# Side-chain replacements in a minibinder against UPF0102 protein ISS27_00115

The target was the bacterial UPF0102 protein ISS27_00115.

Target sequence: MVVVFCTGRVSPVSKERLRLATCTESMAAEFLQKNGYRIIARNYRCGFGEIDIIASERRTICFVEVKARRSARFGLPEEAITDLKKRHITKTALAYLKDKKLNSQKLRFDVLSITYLDQRPQIRLIRDAFSLGGHYSY

Starting minibinder sequence: MKQKPVIAQYSENQYLIALDEGYWISITKTGLIYYDPDDELAAEAKNKKEIVEVLSELFSEKDKQKVLKVVYNQ

In silico complex, binder last:
Amino acid sequence: MVVVFCTGRVSPVSKERLRLATCTESMAAEFLQKNGYRIIARNYRCGFGEIDIIASERRTICFVEVKARRSARFGLPEEAITDLKKRHITKTALAYLKDKKLNSQKLRFDVLSITYLDQRPQIRLIRDAFSLGGHYSY
Amino acid sequence: MKQKPVIAQYSENQYLIALDEGYWISITKTGLIYYDPDDELAAEAKNKKEIVEVLSELFSEKDKQKVLKVVYNQ
Repeated sequence: MVVVFCTGRVSPVSKERLRLATCTESMAAEFLQKNGYRIIARNYRCGFGEIDIIASERRTICFVEVKARRSARFGLPEEAITDLKKRHITKTALAYLKDKKLNSQKLRFDVLSITYLDQRPQIRLIRDAFSLGGHYSY
Repeated sequence: MKQKPVIAQYSENQYLIALDEGYWISITKTGLIYYDPDDELAAEAKNKKEIVEVLSELFSEKDKQKVLKVVYNQ
């Protein structure tokens, strides 16, 4: 088998991608803190999935999905969170609450969208970004 | 064996209940879905009487009343 990853031109871009990924995680946390969130946990994982950031805003526990994308001018719409992904996030959030014995809490699912335009980030916080209404909304 | 619910308020009128082993409930004043670990419907209730019946199957009387108080009485 020929090893095609020998194209060296990707190496400098790979370092830049790693730096952007690290900046994305730090930027998300800093942005949330400046916007009244208190970070409780990062990169929470269990058998059902993972949640990028768990934070509180006032009396609400917020489960935050961090989405990063390159410029919208490359024509791709921001990827919607699928129903399957919503269920995995919800189950992971419920597992967190049960594991920490956090009963009678108000919960919310937020999205932090980070768009890199010529490497300058634009951050959009979407509170209450999705619901479970697909099966039972009233 | 009865489960111990962890109740979270999802919206003004909708609550989620975390259960053991990945089971969970979505509940409102008018309906309930009990989900298994694969997110498939395990039980459904479409009115308060049926909600009480499902909760009685799953919870002790104490925990059932706790859920009903949260959903209906605030």

Nothing was measured in the laboratory: all structures were predicted, and each effect was judged from a computed score for the interface.

## The first strand and the surrounding sheet

In the first round, the binder received p.Tyr10Glu and p.Tyr35Gly, and the modelled interface deteriorated sharply. Binder Tyr10 had rested against target Leu107, Phe109 and Ser131 and hydrogen-bonded to the backbone of target Phe130, Ser131 and Leu132, while binder Tyr35 had grazed target His135. The variant could not be placed reliably. A charge beside a hydrophobic patch, or a flexible glycine within the fourth strand, may have been responsible.

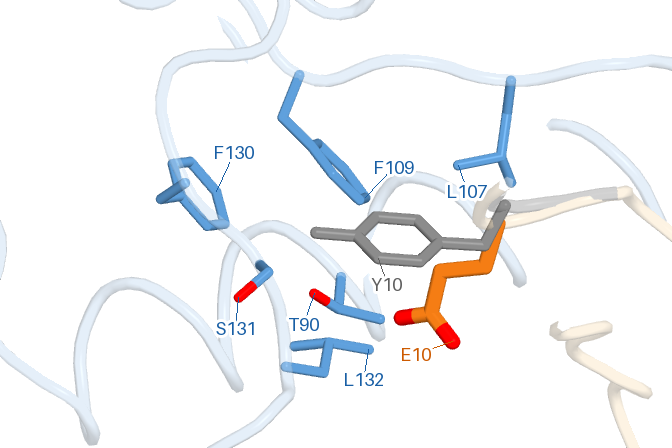
The p.Tyr10Glu replacement overlaid on the earlier pose, with the old side chain gray, the new one orange, and target residues including Leu107 and Phe109 blue. Each close-up shows one of several predicted models, with close polar atoms joined by dashes; the text goes by what most predictions agree on, which may be fewer bonds.

Combining p.Ile7Lys with p.Leu19Tyr made predicted affinity much lower than in the starting design. The backbone of binder Ile7 had hydrogen-bonded to target Asn103 and Ser104, whereas binder Leu19 had scarcely reached target Lys98. No dependable binding arrangement emerged, and the two effects could not be separated.

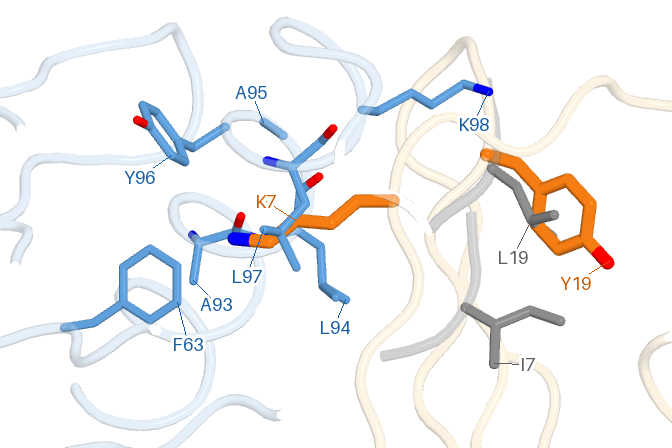
The p.Ile7Lys and p.Leu19Tyr replacements overlaid on the earlier pose, with target Leu94, Leu97 and Lys98.

Alone, p.Ile7Asp also left the modelled interaction far weaker. Binder Ile7 had bonded to the target through its backbone, yet changing its side chain left the complex uncertain. Isoleucine favors extended strands much more than aspartate does, so it may have held that backbone in register.

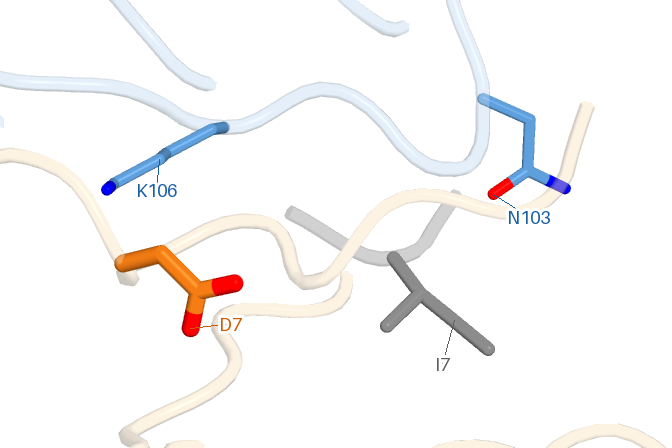
The p.Ile7Asp replacement overlaid on the earlier pose, with target Asn103 and Lys106.

With p.Glu44Ile, predicted affinity was essentially unchanged. Binder Glu44, in the fifth strand, had lacked a consistent partner. The isoleucine and binder Lys46 now lay against target Tyr138, while binder Tyr10 lost its hydrogen bond to target Ser131. The starting design was retained.

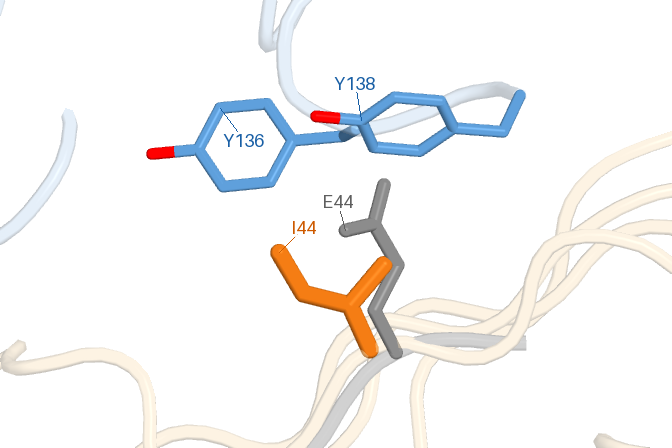
The p.Glu44Ile replacement with target Tyr136 and Tyr138.

The pair p.Gln9Leu and p.Ala18Glu was far inferior by the score. Binder Gln9 had paired its backbone with target Gln105 and Leu107 and leaned on Lys106, and binder Ala18 had fitted against target Leu94 and Lys98. Glutamate may have been too large and polar for that space, although the lack of a trustworthy model left either replacement suspect.

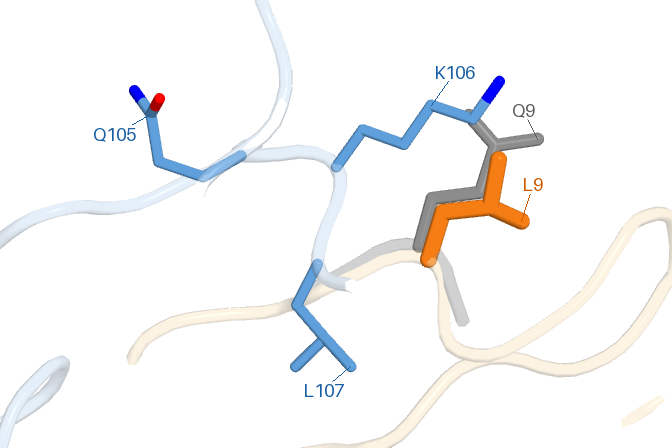
The p.Gln9Leu replacement overlaid on the earlier pose, with target Gln105, Lys106 and Leu107.

The next round introduced p.Val6Ile, and the modelled interface improved. Binder Val6, in the first strand, had nestled against target Leu97 and Lys98. Isoleucine kept these contacts and also reached target Lys101 and Asn103. Its extra carbon probably filled more of the surface while preserving the branched shape that suits a strand. This variant became the best design so far.

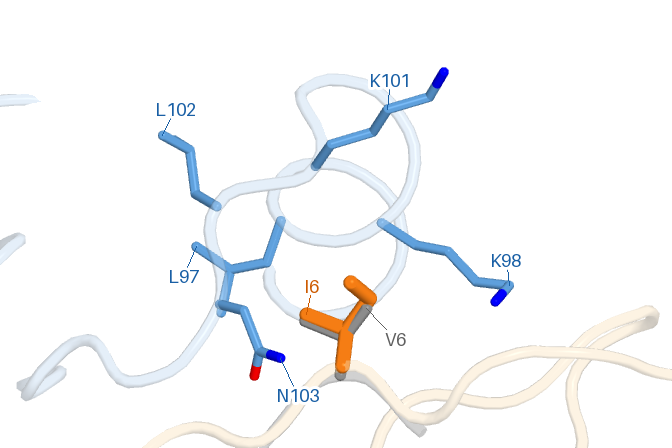
The p.Val6Ile replacement with target Leu97, Lys98, Lys101 and Asn103.

## The second strand

On that background, p.Asp20Ser with p.Glu44Asp weakened the modelled interaction. Binder Asp20 had formed a salt bridge with target Lys98, which serine only brushed, and the backbone of binder Lys4 lost its hydrogen bond to the same lysine. Binder Asp44 gained a hydrogen bond to target Tyr138. The lost charge pairing was a plausible cause, though it was not tested alone.

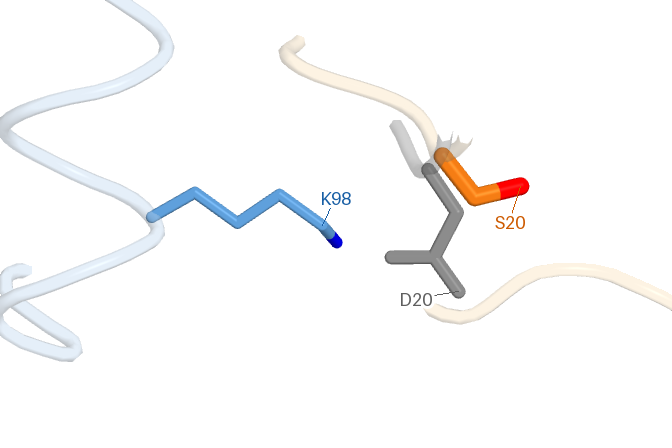
The p.Asp20Ser replacement with target Lys98.

After p.Gln14His, the score stayed about level with that of the best design so far. Binder Gln14 had skimmed target Leu132 and Gly133, and histidine settled against target Ser137 instead. Exchanging these peripheral contacts apparently mattered little, and glutamine was kept.

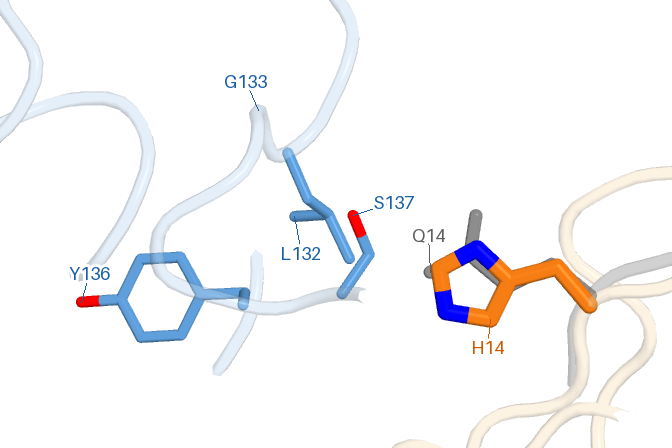
The p.Gln14His replacement with target Leu132, Gly133 and Ser137.

## The hydrophobic surface around target Leu107 and Leu132

Together, p.Tyr10Met and p.Pro37Tyr left predicted affinity about the same. Binder Met10 preserved the packing against target Leu107, Phe109, Ser131 and Leu132, without the tyrosine's hydrogen bonds. In a binder loop, Tyr37 kept the backbone bond to target Lys91 and reached target Phe48. Either the Tyr10 hydrogen bonds were dispensable or other gains offset them. Neither replacement was adopted.

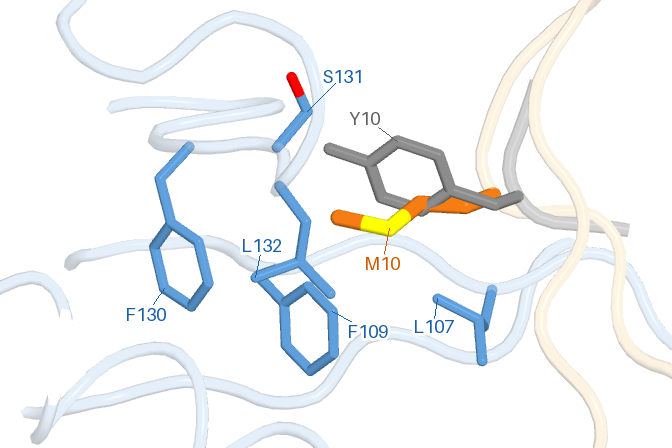
The p.Tyr10Met replacement with target Leu107, Phe109 and Leu132.

The modelled interface deteriorated severely under p.Gln9Trp and p.Trp24Leu. Binder Gln9 had paired with the target's strand, and binder Trp24, in the third strand, had covered target Leu94 and Leu132. No convincing placement remained. Leucine may have been too small to substitute for the broad ring, or the added bulk at position 9 may have interfered.

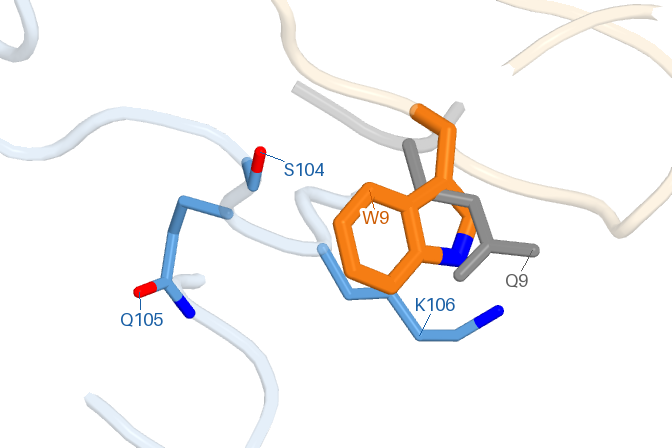
The p.Gln9Trp replacement with target Ser104, Gln105 and Lys106.

A round pairing p.Tyr10Ala with p.Lys66Glu made no appreciable difference to the modelled interaction. Binder Ala10 retained only a glancing contact with target Leu107, while binder Glu66, in the second helix, gained a hydrogen bond to target Asn103. The aromatic ring was therefore not essential in this combination, possibly because the new bond compensated. Both replacements were set aside.

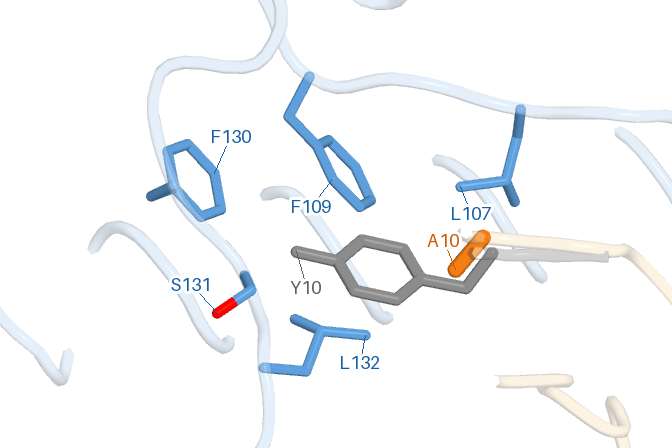
The p.Tyr10Ala replacement with target Leu107, Phe109 and Leu132.

## The target's helix and the adjoining strand

Predicted affinity was higher with p.Asp39Asn and p.Val70Lys. Binder loop residue 39 gave up a salt bridge to target Lys91 but gained a backbone hydrogen bond to target Arg87, and binder Lys70 just reached target Ser104. Elsewhere, binder Pro5, Leu16 and Trp24 gained contacts with target Asn103, Leu107 and Arg87, respectively. This suggested a closer overall fit, attributable to neither replacement alone. Both joined p.Val6Ile in the best design so far.

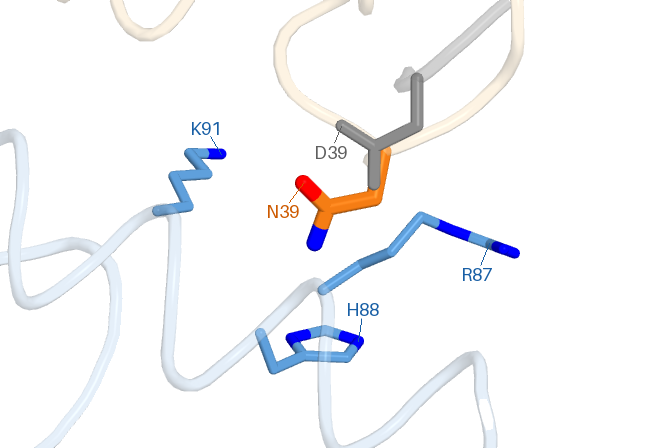
The p.Asp39Asn replacement with target Arg87, His88 and Lys91.

Following p.Leu19Pro, the modelled interaction became much weaker. Binder Leu19 had hardly met the target, but its neighbors had: Ala18 now lost its packing against target Lys98, and Asp20 lost its salt bridge. Proline lacks a backbone amide hydrogen and restricts the chain's shape, so it probably distorted the second strand.

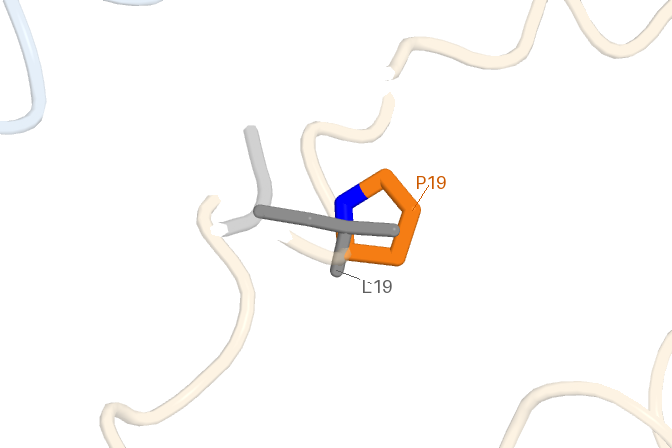
The p.Leu19Pro replacement, with no target residue near enough to be drawn.

When p.Gln9Trp was combined with p.Glu44Asp, the design was greatly inferior by the score. Binder Trp9 maintained the backbone pairing and the contact with target Lys106, binder Asp44 grazed target Tyr136, and binder Tyr10 lost its hydrogen bond to target Leu132. These modest changes did not explain so large a decline.

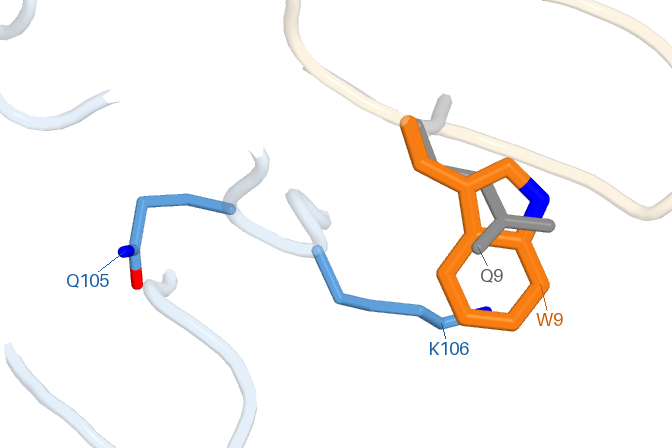
The p.Gln9Trp replacement with target Gln105 and Lys106.

The replacements p.Tyr10Val and p.Lys70Arg lowered predicted affinity. Of the tyrosine's partners, binder Val10 retained only target Phe109. Binder Leu16 also withdrew from target Leu107 and Leu132, and binder Ala18 from target Lys98, although binder Arg70 hydrogen-bonded to target Ser104. Because alanine had been tolerated at position 10, this wider loosening seemed a better explanation than smaller size alone.

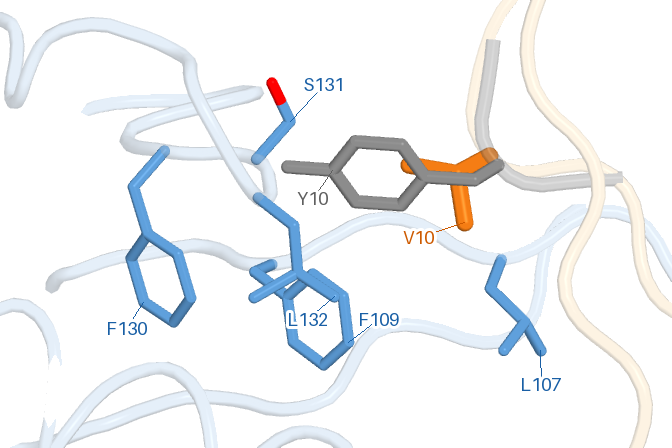
The p.Tyr10Val replacement with target Leu107, Phe109 and Leu132.

## The third strand and the loop facing target Lys91

Introducing p.Pro37Met and p.Glu53Lys strengthened the modelled interaction. Binder Met37 kept the backbone hydrogen bond that proline had made to target Lys91, and binder position 53, in the first helix, had no lasting target contact before or after. The contacts thus offered no explanation. Both replacements were carried forward.

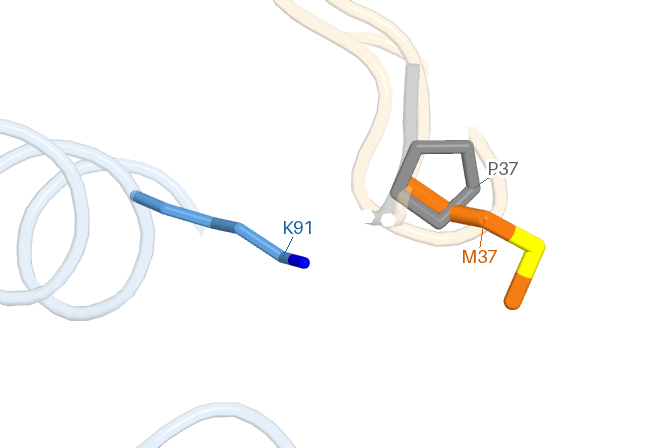
The p.Pro37Met replacement with target Lys91.

Against this new best design so far, p.Ile27Met was inferior by the score. Binder Ile27 had made only marginal contact with target His135, and methionine found no regular partner. The branched isoleucine may have served mainly to support the binder's own third strand.

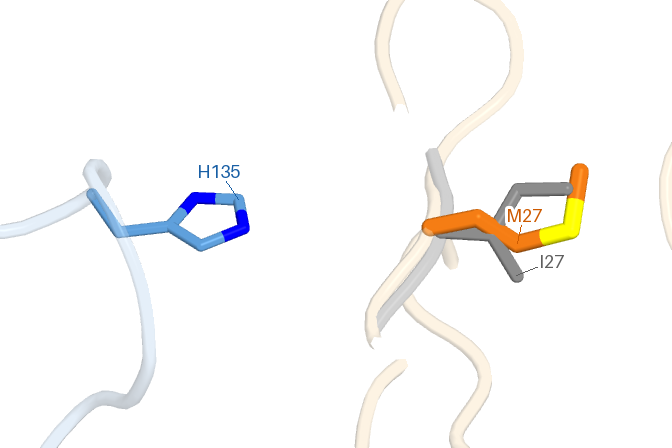
The p.Ile27Met replacement with target His135.

With p.Asn39His and p.Glu44Thr, the modelled interface deteriorated. Binder His39 lay against target Arg87, His88 and Lys91, but the backbone hydrogen bond to Arg87 disappeared, as did the contact between binder Trp24 and target Lys91. Binder position 44 still had no steady partner. The larger ring may have shifted the loop, though its effect was not isolated.

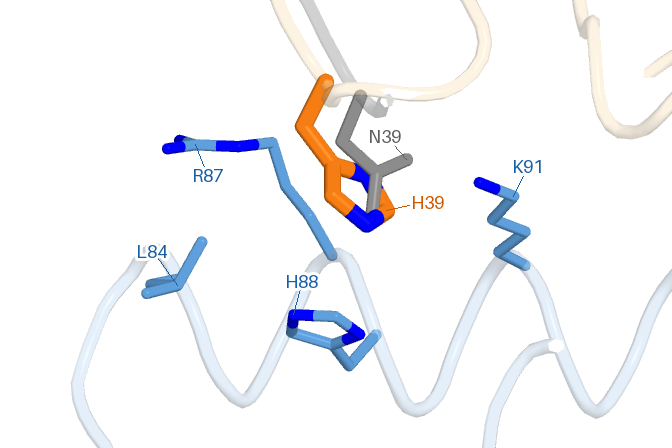
The p.Asn39His replacement with target Arg87, His88 and Lys91.

## The interface as a whole

The best design overall carried p.Val6Ile, p.Pro37Met, p.Asp39Asn, p.Glu53Lys and p.Val70Lys. Its interface was modelled with confidence, and its predicted affinity was far higher than at the start.

Final sequence: MKQKPIIAQYSENQYLIALDEGYWISITKTGLIYYDMDNELAAEAKNKKEIVKVLSELFSEKDKQKVLKKVYNQ

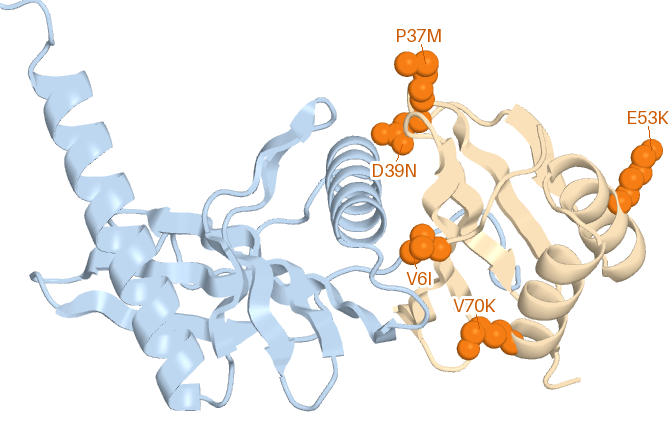
The final complex, with the target pale blue, the binder pale orange and side chains differing from the start as orange spheres.

The predictions favored a binder whose first strand paired, through the backbone of residues 7 and 9, with the target segment from Asn103 to Leu107. They preferred isoleucine to valine at binder position 6, against target Leu97 and Lys98. Nonpolar binder Leu16, Ala18 and Trp24 covered target Leu94, while acidic Asp20 met target Lys98. Binder Tyr10 occupied the patch at target Leu107, Phe109 and Leu132, although methionine and alanine were tolerated alongside other replacements. In the binder loop, Met37 and Asn39, each adopted as part of a pair, offered backbone hydrogen bonds to target Lys91 and Arg87.

The predictions disfavored aspartate at binder position 7, proline at 19 and methionine at 27, probably because they disturbed the sheet. Paired replacements argued, less conclusively, against leucine or tryptophan at 9, glutamate at 10 or 18, histidine at 39, and the removal of Asp20 or Trp24.